# Substitutions in a minibinder against a short-chain dehydrogenase/reductase

The target was the short-chain dehydrogenase/reductase SDR from Actinomycetes.

Target sequence: MDELRSVMEVMFFGAVAVTKAVVPHLREQGSGAIVQISSMGGQLLMPGFGAYCAAKFALEGMSEALAAEVEPFGVRVLIVEPGAFGTEFGGARMHRSREIEAYRDLPTRAAVDTMDGTQPGDPANAAQAIVRVLDAEKPPLRLALGADAVEALRGKRAELRADLDAWEEVSRATAL

Starting minibinder sequence: GRLKPNIPPSLPPNEKLAWVLEQALADPRIEEITVPKDEDYSNVYVVDEDGEQYRYYRFPKFDR

In silico complex, binder last:
């Protein structure tokens, strides 16, 4: 519990504090954008990353709600979702987590070890992609960065859709 | 202490933002990045590994 609270303070409440400080200015101005750097872990989980992903899910939930609230004032929100190799997420951060050590032999670790910095993300390309999307005519709410992020998010969305479709009759039958 | 980028070269605003953002994305001591972007400027705010929130870089209104 203490680890989860500490992670939430840094990765969620810290970002909330910044956002709360700047949104009134942008709203009064009637223009502008807020870019939140999240992670693919803001929409999917891997075993051993529960606290990190919980904080990123919270950040994305808050940011999506914010996007709807500020859109009438001409303010946009962009949620950026780098993959494991576009941030410290895949390499150095996995070595720092004590909970992750219990999961060292999982398939997720084997995949990360195979990719052990031989294909690191490029911060320059990430930064340029973000700026390009901010200038777009119809910018997205979310931008995945990196091939690993694209594939993982695509797979997660397909899984969620399949479950929803398979159980749609049960789901709809609960109407009062 | 507060983190800050290397001094960016003289660049058009969007290119300077990309340069500053690259620095922040590459720094493992930075946990979160928030960019409130204006038409002519952008600030980059961060939350560092100690949970401190502050302005990483301020873009001047008139870059001279």
């Amino acid at each position: 519990m203490d680890e989860l609270r500490s992670v939430m303070e840094v990765m969620f409440f810290g970002a909330v504090a910044v956002t709360k400080a700047v949104v009134p200015h942008l709203r009064e101005q009637g223009s502008g954008a807020i870019v939140q750097i999240s992670s693919m872990g803001g929409q999917l989980l891997m075993p051993g990353f529960g606290a990190y992903c919980a904080a990123k899910f919270a950040l994305e939930g808050m940011s999506e709600a914010l996007a709807a609230e500020v859109e009438p004032f001409g303010v946009r929100v962009l949620i950026v979702e780098p993959g494991a190799f576009g941030t410290e997420f895949g390499g150095a951060r996995m070595h720092r987590s004590r909970e992750i050590e219990a999961y060292r032999d999982l398939p997720t670790r084997a995949a990360v070890d195979t990719m052990d910095g031989t294909q690191p993300g490029d911060p320059a390309n990430a930064a340029q992609a973000i700026v390009r999307v901010l200038d777009a005519e119809k910018p997205p709410l979310r931008l995945a960065l990196g091939a690993d992020a694209v594939e993982a998010l695509r797979g997660k969305r397909a899984e969620l859709r399949a479950d929803l479709d398979a159980w749609e009759e049960v789901s709809r039958a609960t109407a009062l | 202490g507060r983190l800050k980028p290397n001094i960016p070269p003289s660049l058009p605003p969007n290119e300077k933002l990309a340069w500053v953002l690259e620095q922040a994305l590459a720094d493992p001591r930075i946990e979160e990045i928030t960019v409130p972007k204006d038409e002519d400027y952008s600030n980059v705010y961060v939350v560092d590994e100690d949970g401190e929130q502050y302005r990483y870089y301020r873009f001047p209104k008139f870059d001279r």

All structures and outcomes were computed rather than measured, with each substitution judged by its predicted effect on the interface.

## D38Q

The first mutant replaced binder D38, a loop residue that hydrogen-bonded to target Q29, with the longer, neutral glutamine. Predicted binding was greatly reduced, and the starting design remained the template. The mutant could not be placed reliably on the target. This version of the binder may have depended on the bond from aspartate to target Q29.

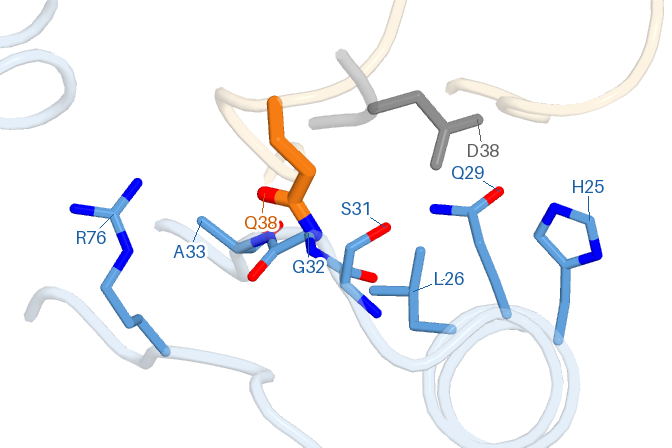
D38Q overlaid on the template's pose near target H25, Q29 and S31, with the old side chain gray, the new one orange and target residues blue. Throughout, dashed lines are the polar contacts of just the one model drawn; the text goes by what most predictions agree on, which may be fewer bonds.

## V47L

V47, in the binder's second strand, rested against V10 and G14 of a target helix. Changing it to leucine sharply decreased predicted affinity. No dependable binding mode emerged. Because glycine lets a partner approach a helix closely, there may have been too little room for the longer side chain.

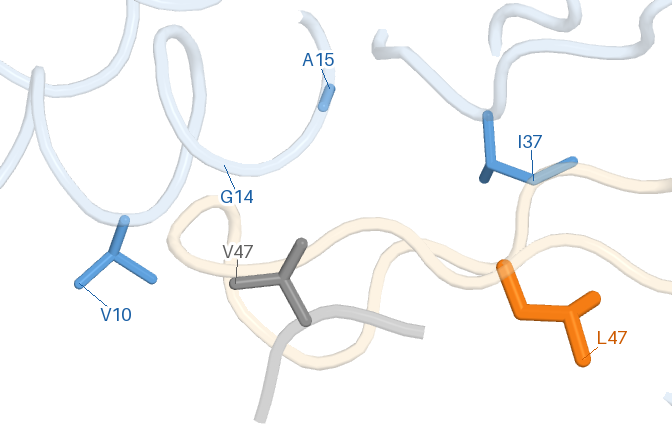
V47L superimposed on the template's pose, with target V10, G14, A15 and I37.

## K37V

Valine was substituted for K37 in the binder's first strand, where lysine paired its backbone with target A33 and touched target L134. Predicted binding improved greatly, and this mutant became the template.

V37 kept the backbone pairing. Binder I33 gained a backbone hydrogen bond to target Q36 and binder E39 met target Q29, while binder N14 loosened against target V131 and binder D38 lost its bond to target Q29. Valine favors strand conformations and may have steadied the pairing with the target's strand.

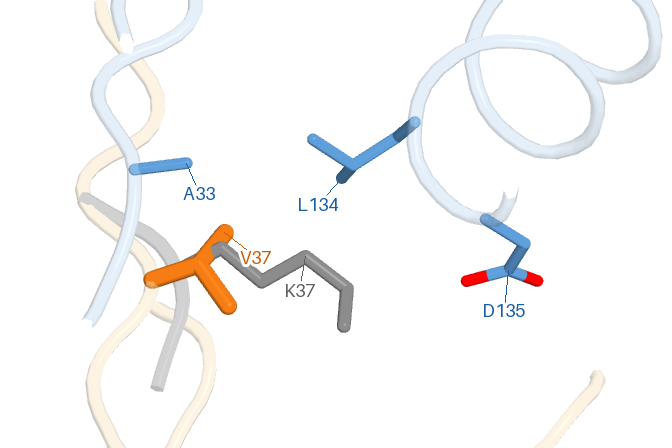
K37V beside target A33, L134 and D135.

## G51V

In the binder's third strand, G51 only grazed target V10 before it was changed to valine. A large drop in predicted affinity followed, and the mutant's position on the target was uncertain. Glycine can adopt backbone angles that valine cannot, so the substitution may have strained the binder's fold.

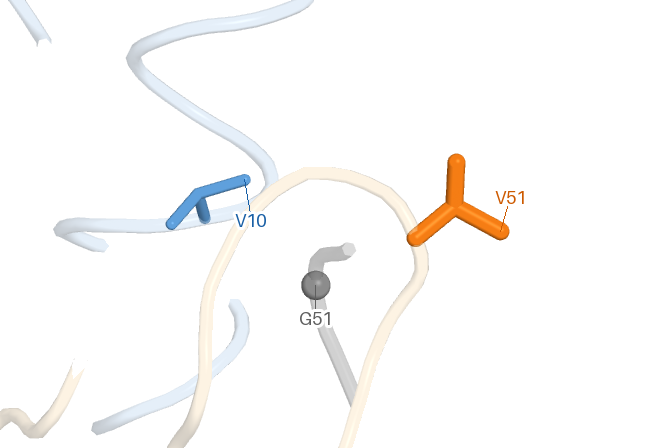
G51V overlaid on the template's pose near target V10.

## F59V

Binder F59, also in the third strand, had no consistent contact with the target and was replaced by the smaller valine. Predicted affinity increased, and the substitution joined K37V in the template. V59 made no lasting contact either, so the interface did not explain the gain, although an effect within the binder was possible.

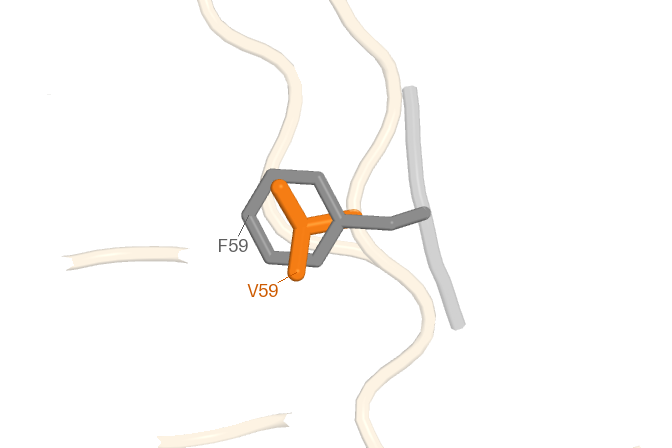
F59V, with no target residue near enough to be shown.

## N14K

N14, in the binder's helix, lightly brushed target V131. With lysine in its place, predicted binding was essentially unchanged, and the template was retained. K14 lay against target V131 and D135 and formed a salt bridge with the latter. The cost of ordering and desolvating a flexible, charged side chain may have offset these contacts.

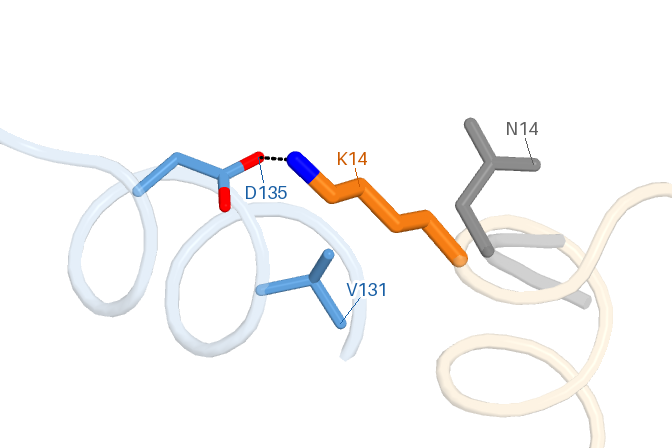
N14K with target V131 and D135.

## E32V

This mutant placed valine at E32 of the binder's first strand, where glutamate formed a salt bridge with target K56. Predicted binding was reduced. V32 touched target M11 and A15, but the bridge was gone, as were the backbone hydrogen bonds from binder I33 to target Q36 and from binder E39 to target Q29. The new nonpolar contacts apparently did not make up for these losses.

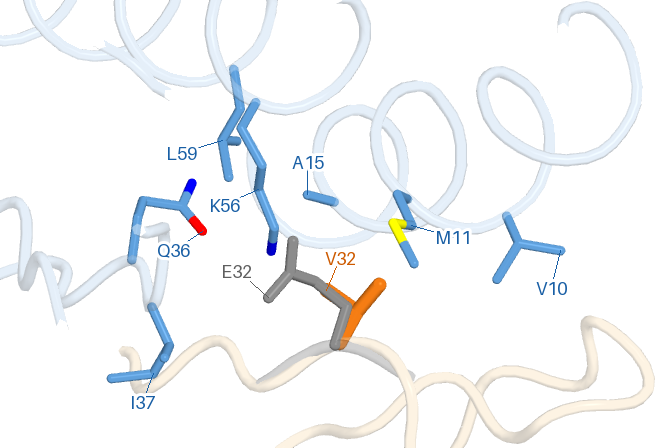
E32V among target M11, A15, Q36 and K56.

## I33W

Binder I33, in the first strand, met target I37 through both backbone pairing and side-chain contact, and made a backbone hydrogen bond to target Q36. Substituting tryptophan lowered predicted affinity severely. The mutant had no well-defined bound position, possibly because the bulky indole could not fit while the two strands stayed paired.

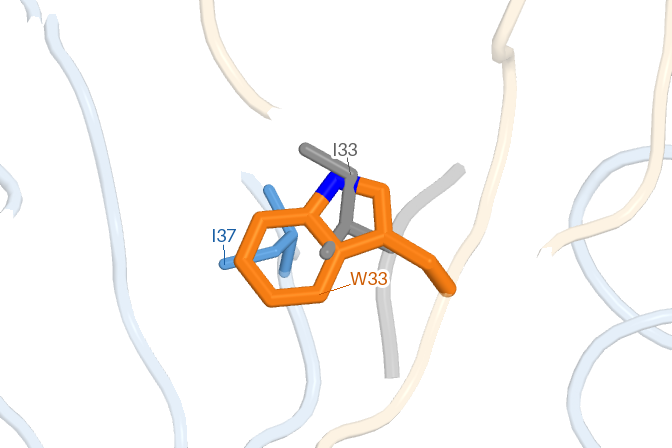
I33W next to target I37.

## V35E

Glutamate replaced binder V35, a first-strand residue that paired with the backbone of the target's own V35 and nestled against it. Predicted binding fell steeply, and no credible complex was obtained. Placing a charge against this nonpolar surface was probably costly, and glutamate also favors strands less than valine does.

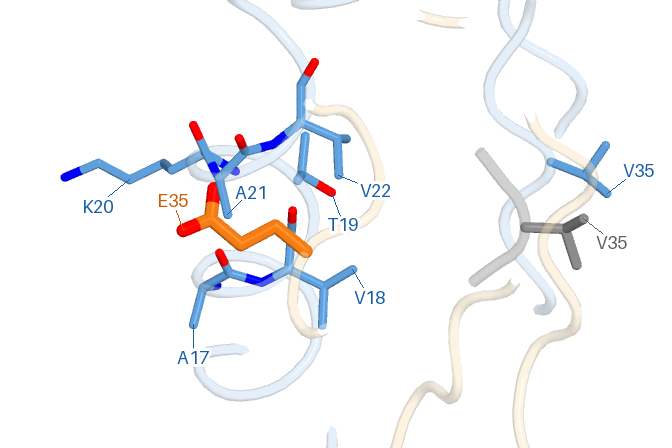
Binder V35E superimposed on the template's pose near target V18, V22 and V35.

## E32W

Binder E32, the salt-bridge partner of target K56, was next changed to tryptophan. Predicted affinity decreased. W32 reached target A15, V18 and L59, but the bridge disappeared, and target Q36 lost its backbone hydrogen bond with binder I33 and its packing with binder T34. That both a small and a large hydrophobic residue fell short suggested that the charge pair mattered more than added nonpolar surface.

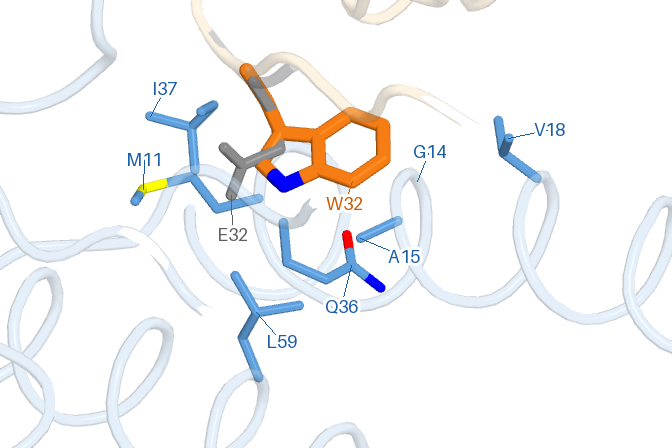
E32W with target A15, V18, Q36 and L59.

## L25F

L25, in the binder's helix, sat against target F89, A126 and A127. Its replacement by phenylalanine reduced predicted binding. The ring kept those partners and added target I37, P123 and I130, while binder A26 parted from target P123 and binder Q53 from target A17. The larger residue may have nudged the binder out of position even as it touched more of the target.

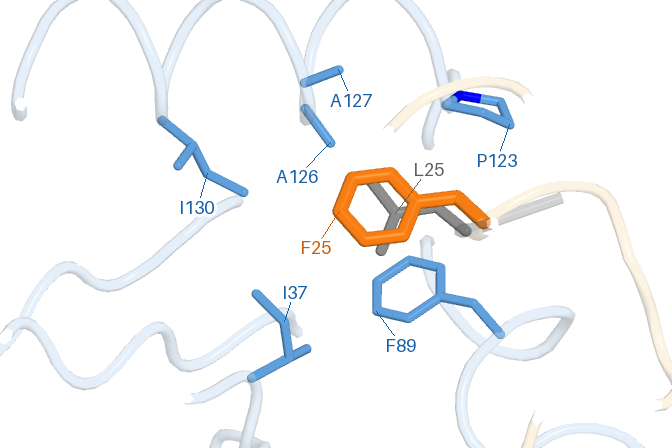
L25F amid target I37, F89, P123, A126, A127 and I130.

## D48A

Alanine was introduced at D48 in the binder's second strand, where aspartate made only marginal contact with target V10. The result was a large loss of predicted affinity. A48 had no persistent target contact, and so small a change at the interface did not account for the outcome. The aspartate may have supported the turn between the binder's second and third strands.

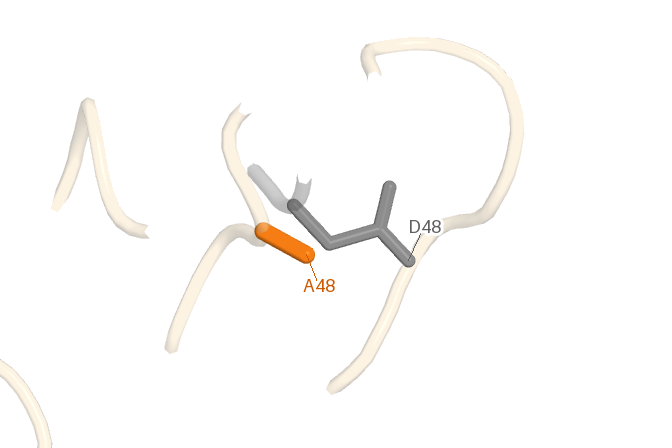
D48A with the template overlaid on the mutant's pose and no target residue close enough to show.

## E39K

Binder loop residue E39 leaned on target Q29, made a backbone hydrogen bond to it, and also hydrogen-bonded to target S31. When its charge was reversed with lysine, predicted binding was reduced. K39 still touched target Q29 but made neither bond. Lysine's side chain cannot accept a hydrogen bond as glutamate's can, which probably loosened the loop's hold.

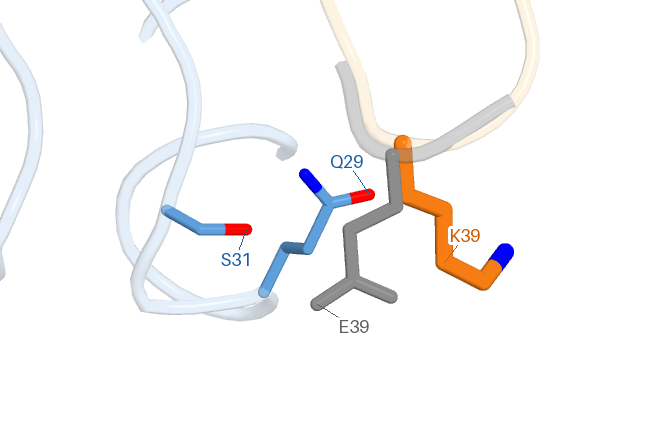
E39K beside target Q29 and S31.

## V35Y

Binder V35, paired with and seated against target V35, was exchanged for tyrosine. Predicted affinity decreased sharply. Y35 preserved both interactions and also reached target L134, so the contacts alone gave no reason for the loss. Together with V35E, the result suggested a need for a compact, nonpolar side chain.

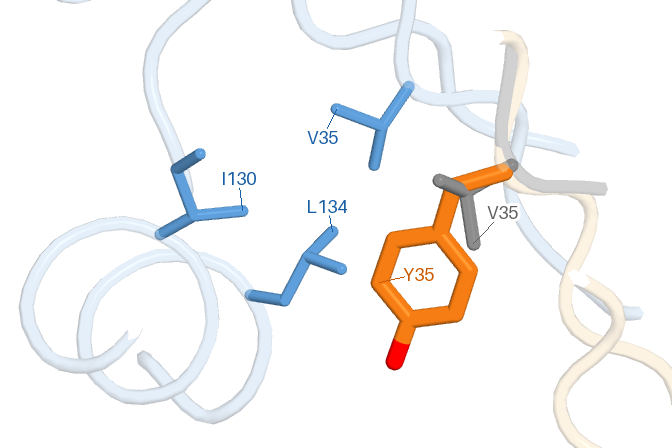
Binder V35Y with target V35, I130 and L134.

## D38Y

In the current template, binder loop residue D38 lay against target H25. Substituting tyrosine left predicted binding about the same, and the mutant was not carried forward. Y38 contacted target H25 and L26, binder E32 gained a hydrogen bond to target Q36, and binder Q53 lost touch with target A17.

The contrast with D38Q might have reflected the template, in which binder E39 now held target Q29. Both the residue and the background differed, however, so their effects could not be separated.

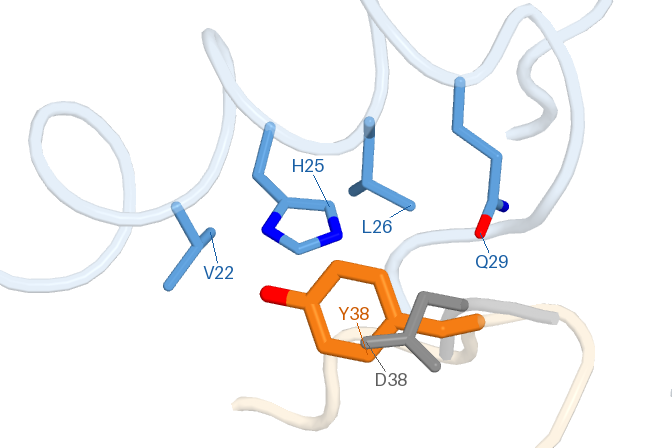
D38Y near target V22, H25, L26 and Q29.

## A26I

A26, in the binder's helix, abutted target P123 and was enlarged to isoleucine. Predicted affinity declined. I26 still met target P123, but binder L25 lost contact with target A126, as did binder Q53 with target A17. As with L25F, extra bulk on this face probably kept the helix from seating closely.

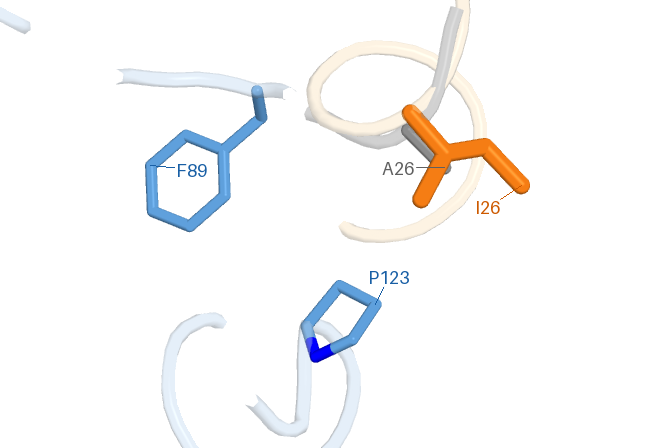
A26I with target F89 and P123.

## I30K

Lysine replaced binder I30, which lay in the loop before the first strand and did not regularly touch the target. Predicted binding was much reduced, and the complex could not be modelled with confidence. No target contact of the isoleucine explained this. It may have helped hold the binder's helix and strand together in a way a charged residue could not.

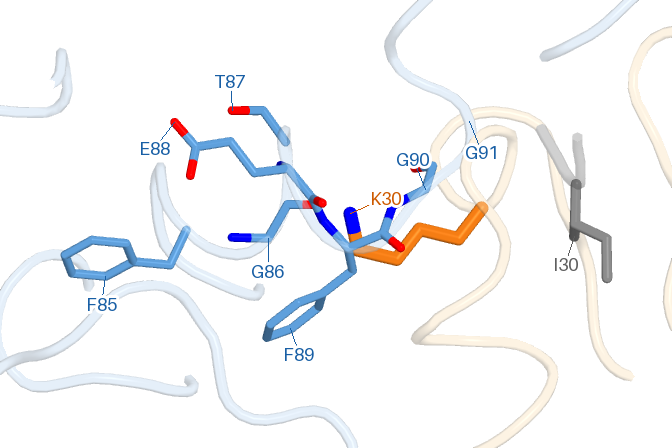
I30K overlaid on the template's pose near target residues F85 through G91.

## Final design: K37V and F59V

The best design in the series carried K37V and F59V, and its predicted binding was greatly improved over that of the starting design.

Final sequence: GRLKPNIPPSLPPNEKLAWVLEQALADPRIEEITVPVDEDYSNVYVVDEDGEQYRYYRVPKFDR

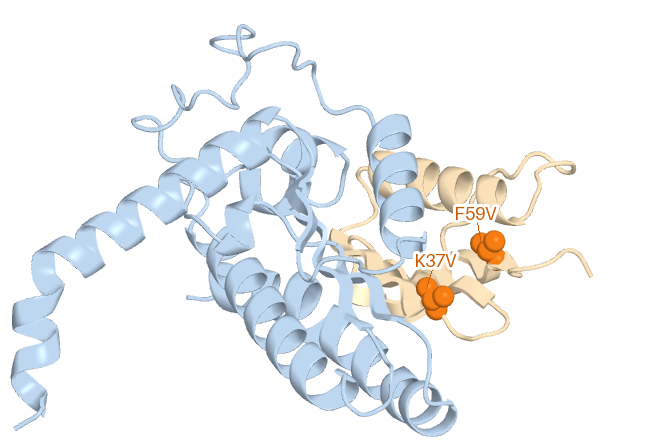
The final complex, with the target pale blue, the binder pale orange and the side chains introduced by K37V and F59V as orange spheres.

The predictions favored a binder strand paired with the target's strand, with binder I33, V35 and V37 bonded through the backbone to target I37, V35 and A33, respectively. Compact, nonpolar, β-branched side chains suited these positions, and in the final model binder V37 also nestled against target A33 and L134. Glutamate was preferred at either end, with binder E32 facing target K56 and binder E39 engaging target Q29 and S31.

Two largely nonpolar patches flanked this strand. Binder L17, L21, E22, L25 and A26 covered the target helix from P123 to V131, while binder Y45, V47 and Q53 covered the target helix from V10 to V22. Leucine at binder position 25, alanine at 26 and valine at 47 were each favored over the larger residue tried.

The predictions disfavored added bulk at binder positions 25, 26, 33, 35 and 47, a charge at 35, and loss of the glutamate at 32 or 39. Extra contacts at binder positions 14 and 38 brought no predicted benefit. Binder I30, D48 and G51 were better retained, and valine was preferred to phenylalanine at 59, although these residues had little or no target contact, probably because they shaped the fold that presented the interface.